Mutations in a minibinder against a nuclear transport factor 2 family protein

The target was a nuclear transport factor 2 family protein from Actinomycetes.

Target sequence: MDLDKTAANKALVTDWVTKVLIGADYSILTDYVSTESYAQHNPEAADGLDGFGAAAGAWAEAGKPLVYSTAHQIIADGNFVFTRAEGTFGVPAIYNDLWRVADGKIVEHWDVVTPIPEDLPHTNGVF

Starting binder: LEEEAEKIVEKLKDEKPIAIIFMTLFVIRTAKDKKEAAEIIKRVIKKYGFKKSDAGPSALKLLKKLSGDVDEFFDDDN

This is the structural model for those sequences.
């Protein structure tokens, strides 16, 4: 395990989530995400920043804007950073995102987004 | 609104498909309705001289969803 690389990658993705996903500052996207490679695993989004932007735009147009509010967990190991965030996607939602970093840029993304249930069989919440 | 959309384009204009798409996303999220969104997006695209060929396939797909006619966002040369 390369602890310096893990820490740098965690810091990069933390800043990406904070400023761009939560803060919605789209003017700085290319500081975080590679313009050469962004491999997408979301079933509704194409590769690349333009694929992500098009999907996000289509969701917003359909009344389900992609809104991140609070990052609850950010966990990194080497090239991979996993983030769990609270927000909305038409309804209150859990954002589970996996990011791969190469050469100081985000180059690959996986996710599962799911509604926050109204009732839980416990008192721990979903975060 | 329109000034903020222009700032996005200014910062991203070396990556034209990305600039178009994220300016479009910003306007869709901020405008009061689709009509206002389409009008602002048209003005910004025309102000910065973007051609239809500058918008990658993903941007064209999003613009078509917004208004049904991608060509209304871009000037022709006639």
């Amino acid at each position: 395990m390369d602890l310096d690389k893990t820490a740098a990658n965690k810091a990069l993705v933390t800043d990406w989530v904070t400023k761009v996903l939560i803060g919605a500052d789209y003017s700085i996207l290319t500081d975080y995400v590679s313009t050469e490679s962004y491999a997408q695993h979301n079933p509704e989004a194409a590769d690349g920043l333009d694929g992500f932007g098009a999907a996000a735009g289509a969701w917003a147009e359909a009344g389900k804007p992609l809104v991140y509010s609070t990052a609850h967990q950010i966990i990194a190991d080497g090239n991979f950073v996993f983030t769990r965030a609270e927000g909305t996607f038409g309804v209150p939602a859990i954002y589970n995102d996996l990011w791969r970093v190469a050469d100081g840029k985000i180059v690959e993304h996986w996710d599962v987004v799911t509604p926050i249930p109204e009732d839980l069989p416990h008192t721990n919440g979903v975060f | 609104l329109e000034e903020e959309a222009e700032k996005i384009v200014e910062k991203l204009k070396d990556e034209k498909p990305i600039a178009i798409i994220f300016m479009t996303l910003f306007v869709i999220r901020t405008a009061k309705d689709k009509k206002e969104a389409a009008e602002i997006i048209k003005r910004v695209i025309k102000k910065y001289g973007f051609k239809k060929s500058d918008a990658g396939p993903s941007a064209l797909k999003l613009l078509k969803k917004l208004s049904g006619d991608v060509d209304e966002f871009f000037d022709d040369d006639n």

All structures were predicted, and each outcome came from comparing modelled interfaces, not from measurement.

1. The first candidate, L12H in helix 1, was predicted to be beneficial and became the baseline. Leucine had only grazed target Y26, S27, L29 and T30. Histidine packed against target L29 and hydrogen-bonded to the backbone of target Y26, probably anchoring the helix with a polar contact that leucine could not make.

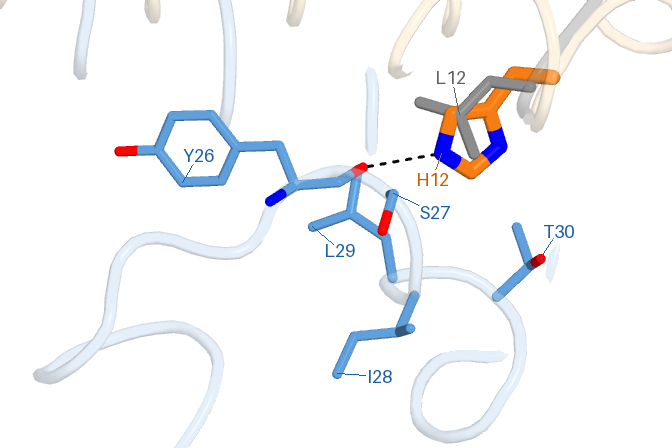
L12H beside target Y26 and L29, with the old side chain in gray, the new one in orange and target residues in blue. Throughout, dashed lines are the polar contacts of just the one model drawn; the discussion ignores those that don't recur across predictions.

2. With L62M in helix 4, computed binding went down, so leucine stayed. It had rested on target G57 and A58, whereas methionine merely brushed target G53 and G57. A branched side chain may have covered this flat helical surface better than a flexible one.

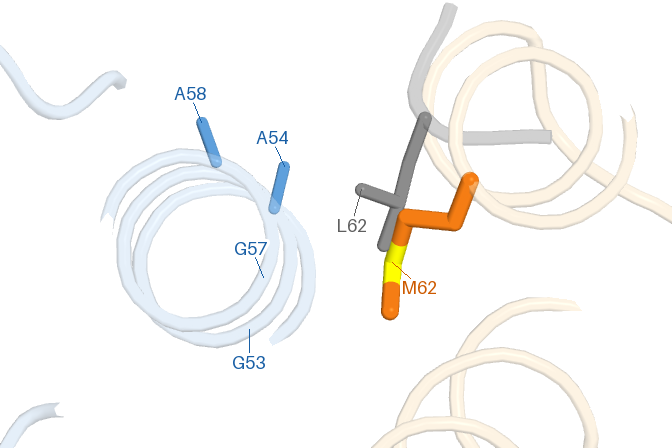
L62M near target G53, G57 and A58.

3. H12R+F26V, in helices 1 and 2, was strongly disfavored by the calculation. It removed the histidine that bonded to the backbone of target Y26 and the phenylalanine that lay against the same residue. No reliable pose emerged, and the effects of the two mutations could not be separated.

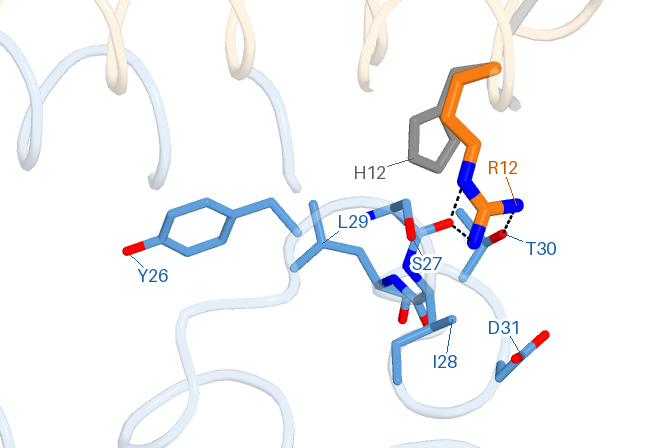
H12R beside target residues Y26 to D31.

4. For I8M+I18Y, also in helices 1 and 2, the predicted effect was strongly negative. Methionine kept the contact with target Y26 and added S27, while tyrosine reached beyond target L49 to T30, T35 and D50. However, binder H12 lost its packing against target L29, and binder F22 lost target Y26. The new side chains may have disturbed more valuable contacts than they made.

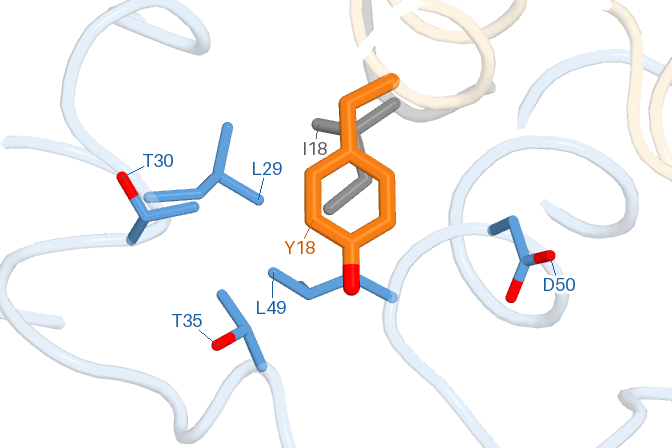
I18Y among target T30, T35, L49 and D50.

5. Computed binding fell sharply with R29A in helix 2. Arginine had hydrogen-bonded to target Y26 and to the backbone of target L66, and with alanine the binder could not be placed with confidence. This single mutation suggested that the position needed reach, hydrogen-bond donors or both.

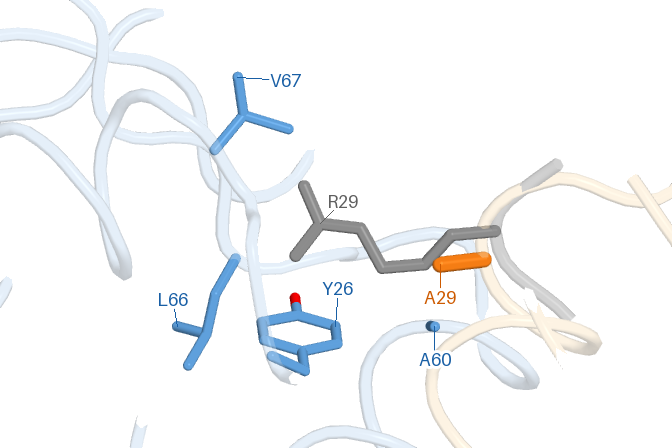
R29A near target Y26, A60 and L66.

6. I8R+F26Y was predicted to be highly deleterious, leaving L12H as the baseline. Binder I8 and F26 had both leaned against target Y26. Adding a charge and a hydroxyl around that ring may have spoiled the packing, but the pose was too uncertain to tell.

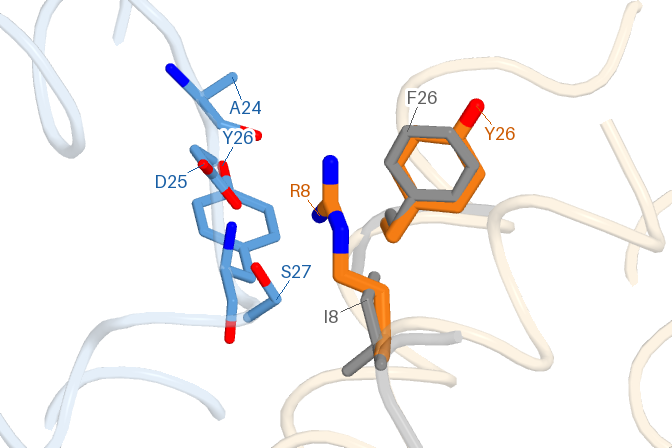
I8R+F26Y overlaid on the earlier pose, beside target residues A24 to S27.

7. The calculation favored I28F+R29K in helix 2, and both mutations entered the baseline. Phenylalanine kept isoleucine's contact with target A60 and extended to P65, a proline being a good partner for an aromatic ring. Lysine traded arginine's hydrogen bonds for one to the backbone of target I22 and lay against target A24. The pose also shifted, and neither mutation could be credited alone.

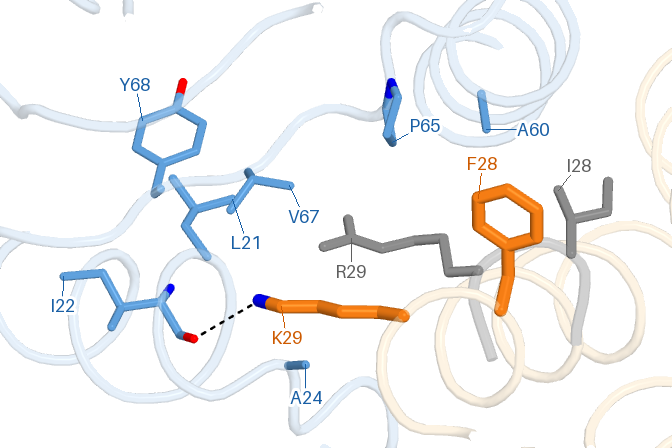
I28F+R29K with target I22, A24, A60 and P65.

8. I18T in helix 2 had a large negative predicted effect. Isoleucine had packed against target L49 and D50, whereas threonine offered only a hydrogen bond to D50. The polar contact was apparently a poor substitute for nonpolar cover over the target's leucine.

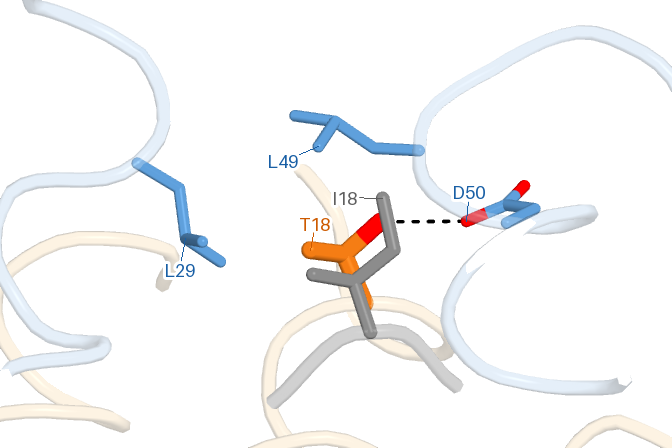
I18T beside target L29, L49 and D50.

9. K11R+G56Q, in helix 1 and a loop, was predicted to be neutral and was not kept. Arginine preserved lysine's packing against target S27, adding a hydrogen bond to its backbone and a salt bridge to target D31. Where glycine had made no steady contact, glutamine met target A54 and bonded to the backbone of target D50. The added contacts did not explain the lack of gain.

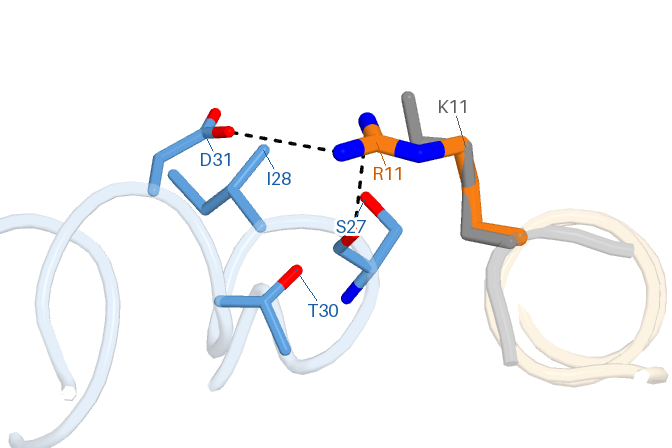
K11R near target S27 and D31.

10. With I18M+K29L, both in helix 2, computed binding dropped steeply. No dependable pose was found, so whether methionine could replace isoleucine against target L49 and D50 remained unknown. Leucine could not supply lysine's hydrogen bond to the backbone of target I22, a plausible cost given the result with R29A.

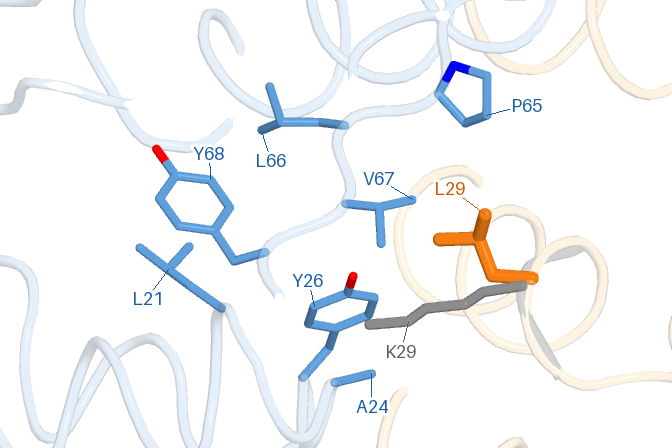
K29L overlaid on the earlier pose, near target L21, A24 and Y68.

11. The candidate H12Y+F26A was heavily disfavored by the calculation. Tyrosine extended histidine's backbone hydrogen bonding from target Y26 through L29, while alanine kept contact with target Y26 but lost A24. The pose moved, drawing binder K7 and I8 off target S27 and binder I18 off target D50. Either the missing phenyl ring or the bulkier tyrosine could have outweighed the new bonds.

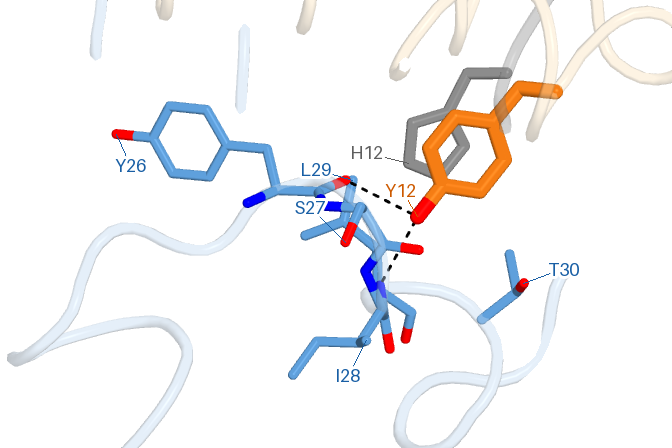
H12Y alongside target residues Y26 to T30.

12. H12L+S58F, in helices 1 and 4, was predicted to be strongly deleterious. Leucine touched target T30 in place of L29 and lacked the bond to the backbone of target Y26. Phenylalanine spread over target A46, D50 and A54 but gave up serine's bond to the A54 backbone. Both sites thus exchanged a hydrogen bond for nonpolar contact, which may have been costly at either.

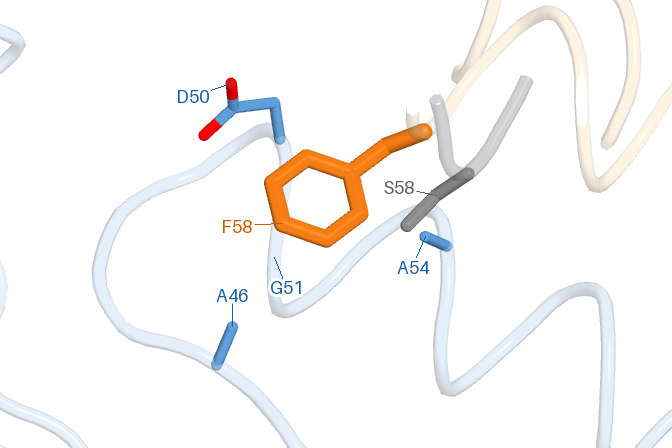
S58F near target A46, D50 and A54, with the old binder overlaid on the new pose.

13. Computed binding went up with K29R+G56Q, which became the baseline. The restored arginine kept lysine's contacts with target I22 and A24 and also bonded to the backbones of target L21 and Y68, as its broad guanidinium group allows. Glutamine gave the binder's loop hydrogen bonds to the backbones of target D50 and A54. The earlier neutral result with G56Q pointed toward arginine as the source of the gain, although neither mutation was tested alone.

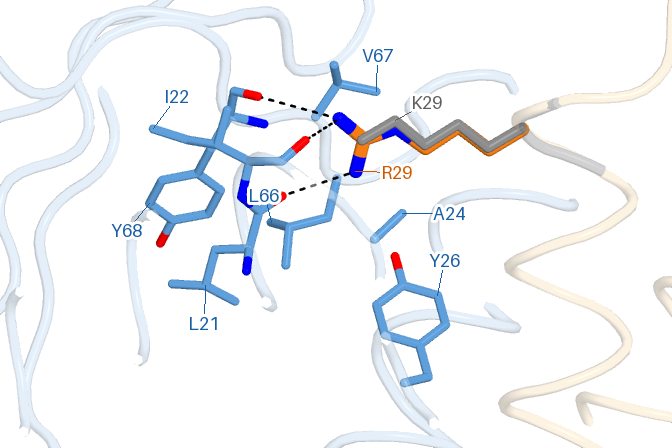
K29R among target L21, I22, A24 and Y68.

14. K61R+K65R in helix 4 left computed binding essentially unchanged, and the lysines were retained. Both positions lay against target E61 before and after, with binder residue 65 bonding to its backbone. Either long, basic side chain seemed to serve.

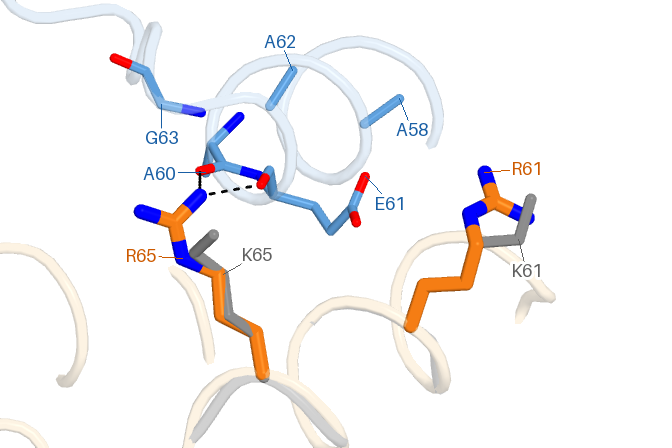
K61R+K65R around target A60, E61 and A62.

15. The predicted effect of R29H+Q56L was strongly negative. Histidine, probably too short to reach arginine's backbone partners, settled against target P65. Leucine still touched target A54 but could not make glutamine's hydrogen bonds. Losing polar anchors at both sites was a likely cause.

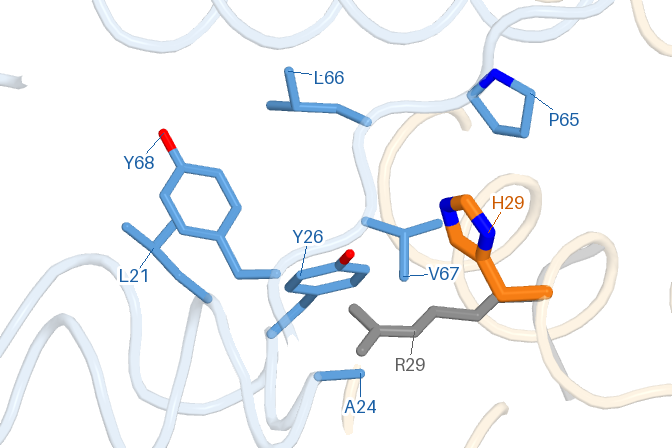
R29H near target L21, P65 and Y68.

16. K11Y+K65G, in helices 1 and 4, was disfavored by the calculation, so the baseline stood. Tyrosine stayed against target S27 and added a hydrogen bond to target D31, but glycine lost lysine's hold on target E61. Glycine also tends to destabilize helices, which may have contributed.

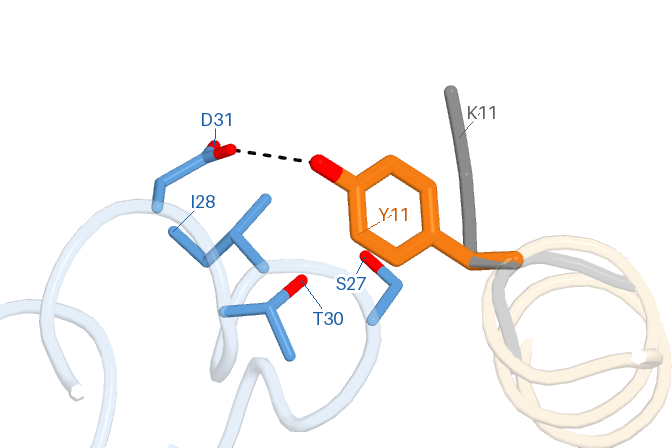
K11Y beside target S27, T30 and D31.

The best design was candidate 13, with predicted binding far better than that of the start. It carried L12H+I28F+G56Q, with the original arginine back at position 29.

Final binder: LEEEAEKIVEKHKDEKPIAIIFMTLFVFRTAKDKKEAAEIIKRVIKKYGFKKSDAQPSALKLLKKLSGDVDEFFDDDN

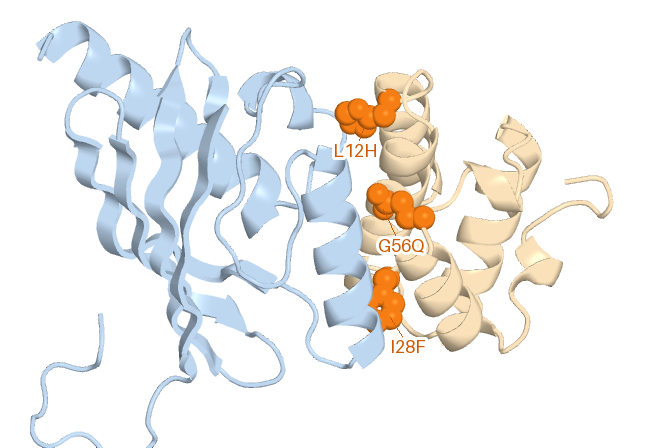
The final complex, with the target in pale blue, the binder in pale orange and side chains that differ from the start as orange spheres.

Overall, the predictions favored a nonpolar core edged by hydrogen bonds to the target's backbone. Binder helix 2 supplied the core: I18 covered target L49, F22 and F26 met target Y26, I21 and L25 lay on target G53 and A56, and F28 reached target A60 and P65. Binder I8 added packing against target Y26. Binder positions 21, 22 and 25 were never varied, so their importance was inferred from contacts alone.

Around that core, the favored binder had histidine at 12 and a long hydrogen-bond donor at 29, probably best as arginine. Its Q56, S58 and K65 also bonded to the target's backbone, although these positions were only changed in paired mutations.

The predictions argued against alanine at binder position 29, threonine at 18 and methionine at 62. Less directly, they argued against replacing binder F26 or putting nonpolar side chains in place of the backbone-binding residues. Extra contacts were no guarantee, since neither candidate that reached target D31 improved computed binding.